Student: The target is pyrroline-5-carboxylate reductase from Pseudomonadota: MTLGFIGTGTIAEAIIDGLAGTAHPVSAILVSPRNADIAARLAERHAHVRIADGNQAVIDGADTVFLAVRPQIAAEVLGALRFRAGQQVVSLIAATSAETLRGWVGPDVTLTQAIPLPFVAQQQGVTAVFPPTPQVMALFDALGTAVPISTQAEYELAGVGSALMGTFFGLLETASGWLAGQGMAPEAARSYVESLVGSVTDVARRHPDRELSVLRADHSTAGGINEQLHAQFTAQGGSTALAHAMQSVLARISGQGTSPER

The starting nanobody, numbered sequentially like the target, is: EVQLVESGGGLVQPGGSLRLSCAASGFTVSNFIMAWYRQAPGKGRELVAGITPKGTTFYADSVKGRFTISRDNAKNTLYLQMNSLRPEDTAVYYCAADSDIFNYNIEDFHWGQGTLVTVSS

Co-folded model of the target and the binder:
Amino acid sequence: MTLGFIGTGTIAEAIIDGLAGTAHPVSAILVSPRNADIAARLAERHAHVRIADGNQAVIDGADTVFLAVRPQIAAEVLGALRFRAGQQVVSLIAATSAETLRGWVGPDVTLTQAIPLPFVAQQQGVTAVFPPTPQVMALFDALGTAVPISTQAEYELAGVGSALMGTFFGLLETASGWLAGQGMAPEAARSYVESLVGSVTDVARRHPDRELSVLRADHSTAGGINEQLHAQFTAQGGSTALAHAMQSVLARISGQGTSPER
Amino acid sequence: EVQLVESGGGLVQPGGSLRLSCAASGFTVSNFIMAWYRQAPGKGRELVAGITPKGTTFYADSVKGRFTISRDNAKNTLYLQMNSLRPEDTAVYYCAADSDIFNYNIEDFHWGQGTLVTVSS
């Protein structure tokens, strides 16, 4: 089986690197020549990766084609291409509806959408897959956790969820920066916060049937500093600010995720 | 040799329930991608539900919330619990398995013989 990538950016690189680390590597990968630096690195790093002459050559040579171009150029790039009937097409293009994609790639392809994150390179990704098909679900589950999505509305919500990545890096920055500003060595402050958050998420993942409020209470004592810090954060509007920011991203995605008004 | 044997089909009234079983031999169900497909008269096979080797479940939109896929590793068996059945769920239900997560063509899956489910008043 041959995979093809239209758009050779950092997420395409992450997927290709991640697949090479799995127990069942893909036999051949064709990448488009843009971005040339990334394409060259991938072809050097992986014997099974080849750079195609252009985007149409990727489509012609691949069984499954990944669409990894930026949304701003997608209409122009994809509108110039011809896909085969029954070809599997996996779109990684942000904020773009299935209806819009179908208009570009044609009615006869098998179309799936996914939202991978760079962590797929280490098989630690979380990837929304819409609609969930066995092959695409198995692929992204091998690269971490595949999250099955059944409706366009749920897919848009998964897009909001993917935007949390920057906020969590920001929380790590704020917490470790505060510790360092109080006198902790900066490297120690960062390592402490990173390890703590890793442990908290590991506990939550090991207890998927426990409510998160219960897990939080289990790791606090009455009148203790864990309880105090969370209560103060919430009372000052931290939780509400997060929900409001997520709602704002949803409004933006929903305006772009529906067919544009004429 | 991989073999899949479905059972549990039958006639049921709308709103009723059935549990389908797929006994597997020649492999361990937790090492394969497993799925249920169905085929109504005059139509192609369509995905109903699937489960990955890691245990991630997924469903066709038309059955989500009504059907539950599961596996019992001790019995090497895949299940489909079907609740709130509707006349449009009438089909032959097939168990499918593949160890090649990059297999483009579902025709290369290992298939069972199928079990008929009829939902009729």

Tutor: All the structures and binding effects discussed here are computed predictions, and none is measured.

Student: The binder's N103, in CDR3, hydrogen-bonds through its backbone to target Q135. With N103Y, does the binder become less sticky?

Tutor: Yes, it is predicted to be less sticky, so the starting sequence remains the working design. The variant cannot be placed reliably on the target. Perhaps the aromatic ring is too large for this part of the loop.

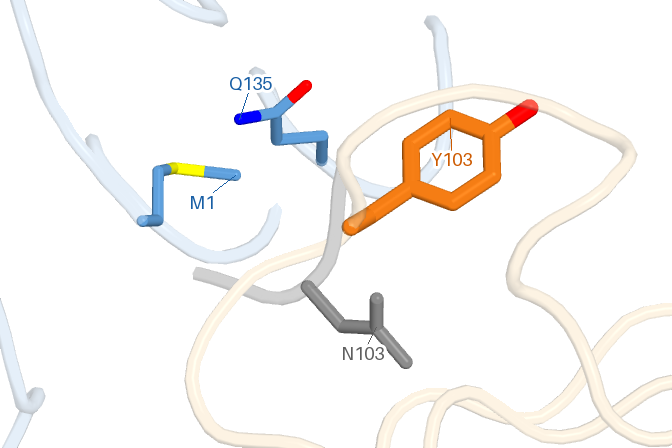
N103Y is shown near target M1 and Q135, with the old side chain gray, the new one orange and target residues blue. Only one of the repeated predictions is pictured each time, with dashes for its possible hydrogen bonds; some don't hold up in repeat predictions, and the text doesn't count them.

Student: Binder I33 in CDR1 rests against target P134 and A138. Binder K54 in CDR2 touches target D141 and hydrogen-bonds to the backbones of D141 and G144. Will the target be bound less tightly after I33W and K54H?

Tutor: Yes, less tightly in the prediction, and both are dropped. No dependable binding arrangement emerges. Tryptophan may crowd the target helix, or histidine may fall short of the backbone that lysine reaches, but the two effects cannot be separated.

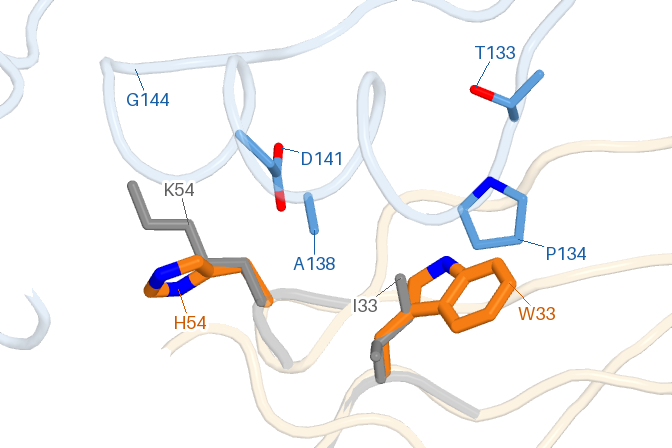
K54H and I33W are overlaid on the earlier pose, with target T133, P134, A138, D141 and G144.

Student: Binder F58 in CDR2 lies against target P132, T133, P134, M137 and P148. Should I expect F58Y to boost binding?

Tutor: No, expect essentially no change, so F58 stays. Tyrosine touches the same residues, which suggests that the ring does the packing and the added hydroxyl contributes little.

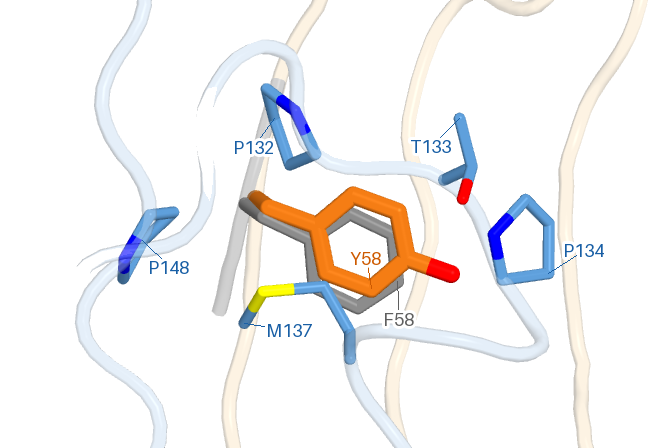
F58Y is shown with target P132, T133, P134, M137 and P148.

Student: F58V replaces that same ring, and comes with D100E at a CDR3 position lacking steady target contact. Is this variant a downgrade from the working design?

Tutor: Yes, a predicted downgrade, and neither substitution is kept. Its placement is uncertain. Short, branched valine may cover the proline-rich patch poorly, although D100E could also contribute.

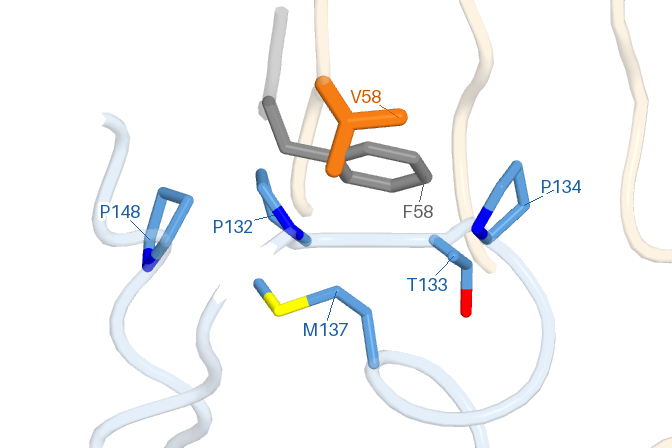
F58V is shown with target P132, T133, P134, M137 and P148.

Student: Binder I106 in CDR3 also has no consistent contact with the target. Would I106V bind better or worse?

Tutor: Neither; predicted binding is about the same, and I106 stays. Valine just grazes target Q135. A slightly smaller hydrophobic side chain seems to be tolerated here.

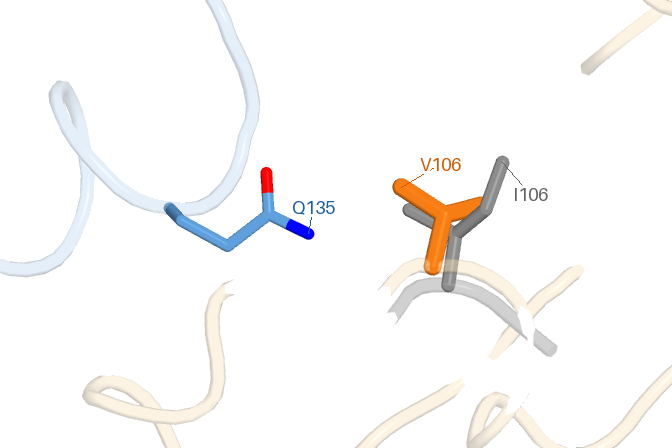
I106V is shown beside target Q135.

Student: Binder T52 in CDR2 contacts target M137, A138 and D141, with a hydrogen bond to D141. Binder I101 in CDR3 also meets A138. With T52R and I101W, does the binder become less sticky?

Tutor: Yes, it is expected to be less sticky, so both are discarded. There is no trustworthy pose to inspect. Both substitutions add bulk next to the same helix, and arginine removes threonine's hydroxyl, so either could spoil the fit.

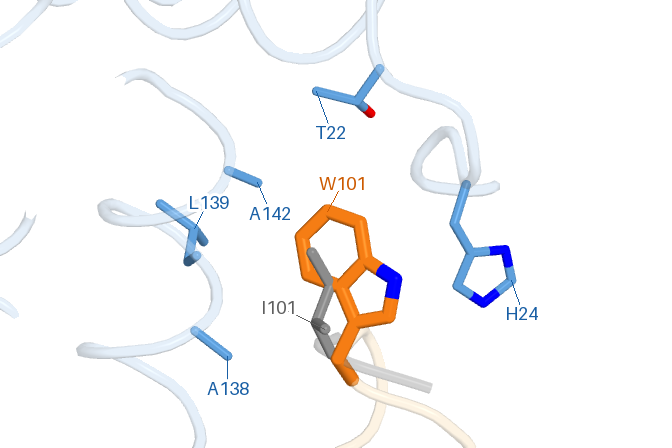
I101W is overlaid on the earlier pose, with target T22, H24, A138, L139 and A142.

Student: Binder F58 covers the patch around target P134, while Y104 in CDR3 touches target Q88. Will the target be bound less tightly after F58M and Y104F?

Tutor: No, it is predicted to be bound more tightly, and both enter the working design. M58 keeps target P132, P134 and M137. F104 now reaches target T64, V90, Q135, V136 and L139 as well as Q88. Meanwhile, binder F102 loses target M1, and binder N103 loses its backbone bond to Q135. Removing the hydroxyl plausibly lets the ring at 104 settle into a largely nonpolar pocket, but neither substitution is tried alone, so neither can take the credit.

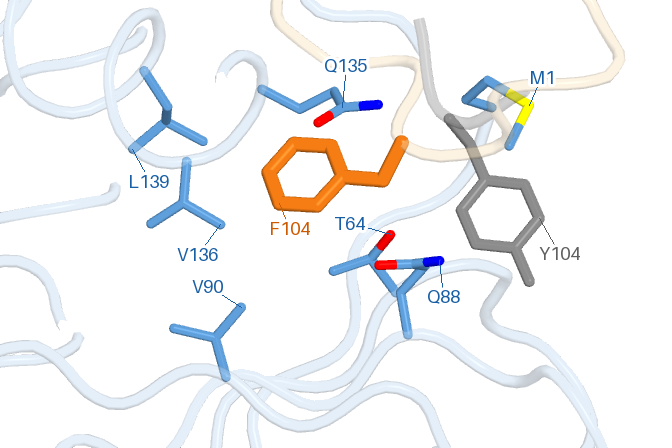
Y104F is shown with target M1, T64, Q88, V90, Q135, V136 and L139.

Student: Binder T57 in CDR2 only brushes target P148. Should I expect T57I to boost binding?

Tutor: No, expect about the same binding, and T57 stays. Isoleucine's contact with P148 is just as faint, so its extra nonpolar surface probably finds little to cover.

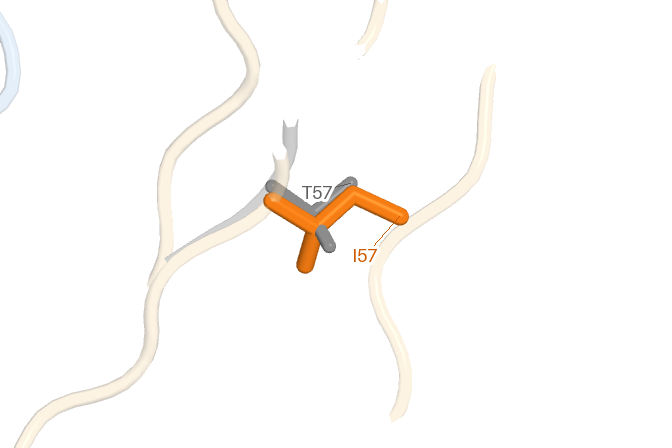
T57I is shown with no target residue close enough to be drawn.

Student: Binder F102 in CDR3 sits against target L19, H24, P25 and V26. Should F102Y be considered a downgrade?

Tutor: No, it is a large predicted upgrade and joins the working design. Y102 contacts target L3, L19, H24 and V26, and hydrogen-bonds to the backbone of H24. Tyrosine likely suits this site because its ring preserves hydrophobic packing while its hydroxyl can pair with exposed backbone in the target loop.

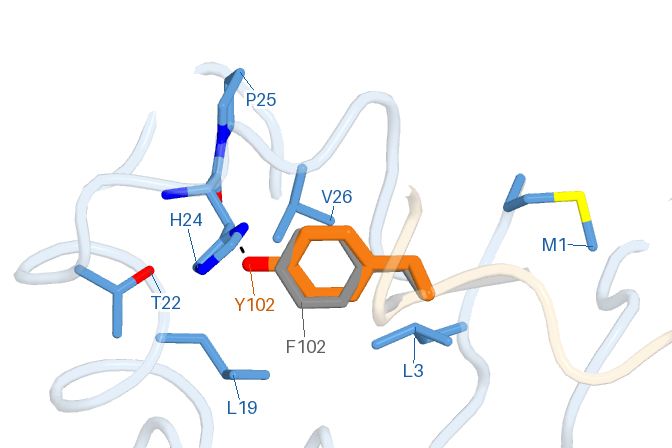
F102Y is shown with target M1, L3, L19, T22, H24, P25 and V26.

Student: In this working design, binder N103 leans on target M1. Would N103Y bind better or worse here?

Tutor: Far worse, according to the prediction, so N103 stays. Again, the variant has no well-defined placement. Losing in both backgrounds suggests that the loop cannot fit another bulky ring between its aromatic residues at 102 and 104.

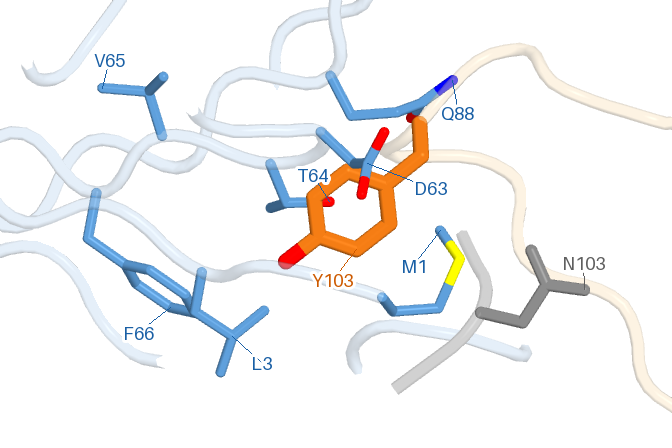
N103Y is overlaid on the earlier pose, with target M1, L3, D63, T64, V65, F66 and Q88.

Student: Binder T57 still skims target P148. With T57I in the current background, does the binder become less sticky?

Tutor: No, it is modelled as about equally sticky, and threonine is retained. Isoleucine again hardly reaches P148, which fits a position at the edge of the interface.

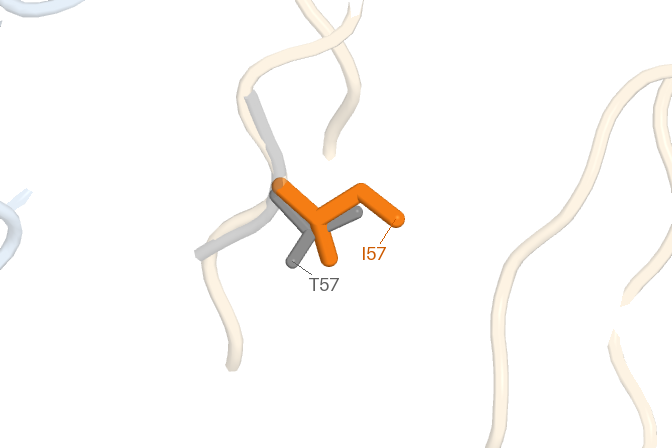
T57I is shown without target residues, as none lies near enough.

Student: Binder I101 now rests against target H24. Will the target be bound less tightly after I101Q?

Tutor: Yes, much less tightly in the prediction, so I101 stays. Glutamine makes only glancing contacts with target H24, Q135, A138 and A142, and binder F104 loses target V90. A flexible polar side chain probably packs less well here than isoleucine, and it gains no hydrogen bond to the target in return.

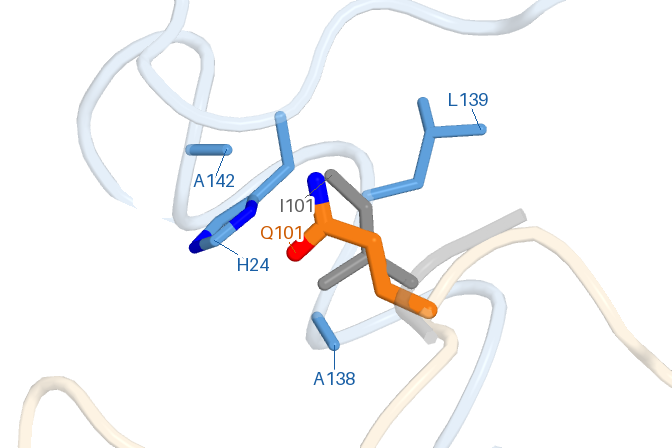
I101Q is shown with target H24, A138, L139 and A142.

Student: Binder I106 now makes light contact with target Q135. Should I expect I106S to boost binding?

Tutor: No, expect a steep decline, and I106 is kept. Serine touches Q135 just as lightly, so the contacts do not explain the result. Since valine is tolerated in the earlier background, a branched hydrophobic residue may help CDR3 hold its shape.

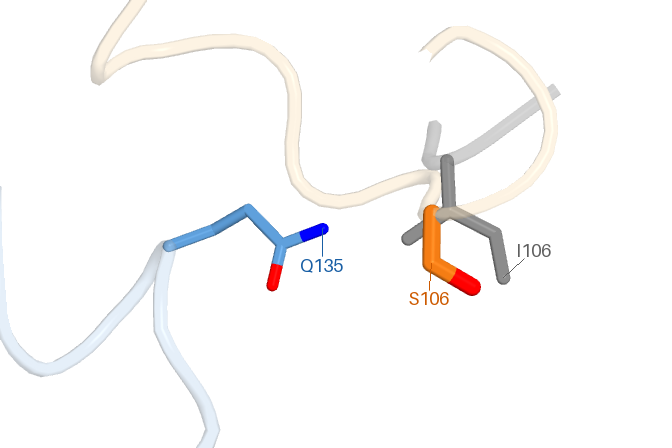
I106S is shown beside target Q135.

Student: Binder G50 in CDR2 just grazes target P134. Is G50T a downgrade from the working design?

Tutor: Yes, a large predicted downgrade, so glycine stays. The variant finds no convincing position on the target. Binder I33, L47 and M58 already gather around P134, and there may be no room for threonine's side chain.

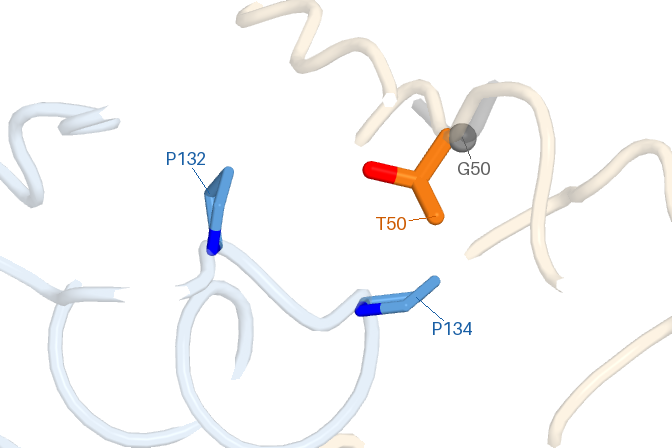
G50T is overlaid on the earlier pose, with target P132 and P134.

Student: Binder M58 contacts target P132, P134 and M137, and binder N103 contacts target M1. Would a variant with M58F and N103D bind better or worse?

Tutor: It is predicted to bind worse, and neither is carried forward. F58 regains target T133 and P148, D103 still touches M1, and binder F104 loses target V90. A negative charge at 103 may be costly beside a nonpolar pocket, or methionine may suit 58 better. The pair leaves that open, but wider contact at 58 evidently does not guarantee a gain.

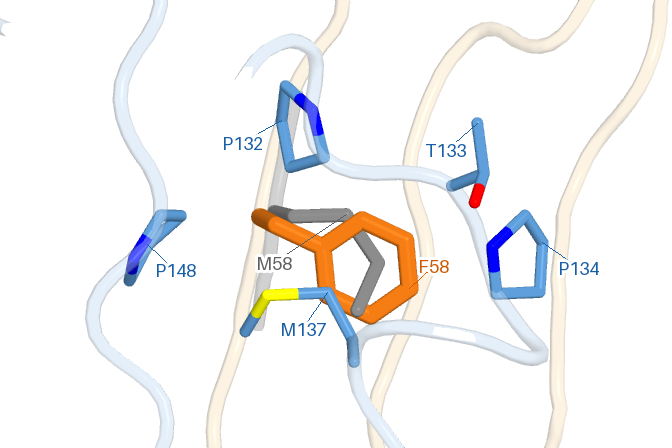
M58F is shown with target P132, T133, P134, M137 and P148.

Student: Binder D98 in CDR3 has no lasting contact with the target. With D98N, does the binder become less sticky?

Tutor: No, it is predicted to become stickier, and D98N joins the working design. N98 only brushes target Q135, so direct contact explains little. Removing a negative charge may favor the loop's bound shape or make it easier to shed water. Binder F104 loses target V90 here too, so that contact seems dispensable.

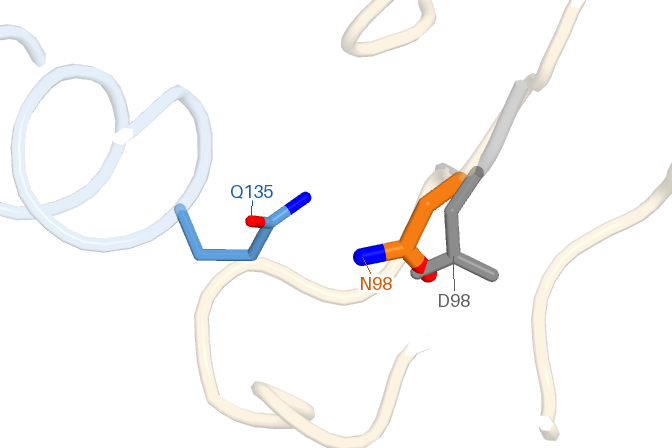
D98N is shown beside target Q135.

Student: Which design is best overall?

Tutor: The one carrying F58M, D98N, F102Y and Y104F. It is predicted to bind far better than the start, and its interface is modelled with confidence. Its sequence is: EVQLVESGGGLVQPGGSLRLSCAASGFTVSNFIMAWYRQAPGKGRELVAGITPKGTTMYADSVKGRFTISRDNAKNTLYLQMNSLRPEDTAVYYCAANSDIYNFNIEDFHWGQGTLVTVSS

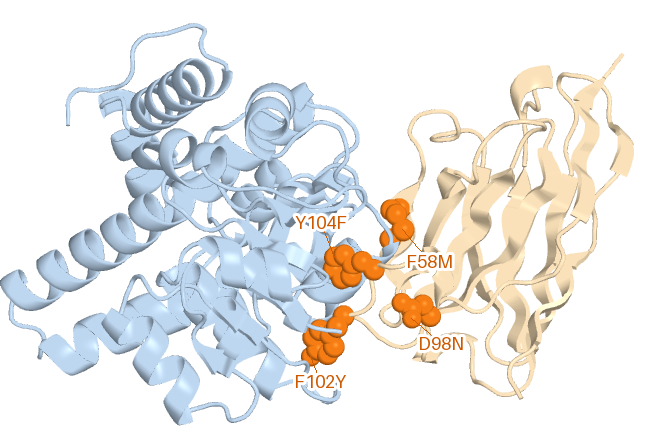
The whole final complex is shown with the target pale blue, the binder pale orange and side chains that differ from the start as orange spheres.

Student: What does this target want from a binder?

Tutor: The predictions favor a close fit along the target helix from P134 to A142. Binder I33, L47 and M58 supply nonpolar packing around P134, and F109 meets target Q135. Binder T52 and T56 hydrogen-bond to target D141, binder K54 to the backbones of D141 and G144, and binder K64 to target S150.

In CDR3, they favor hydrophobic I101 against target H24, followed by two rings matched to their surroundings. Y102 combines packing with a bond to loop backbone; in the final model it touches target L3, L19 and S27 and bonds to P25. F104 sits against target V136 and L139, although its benefit is seen only together with M58. Neutral asparagine is preferred to aspartate at 98, and a branched hydrophobic residue suits 106.

They argue against threonine at 50, tyrosine at 103, glutamine at 101 and serine at 106. Extra bulk at 33, 52 or 101, valine at 58 and aspartate at 103 also look unfavorable, though that evidence comes only from paired substitutions.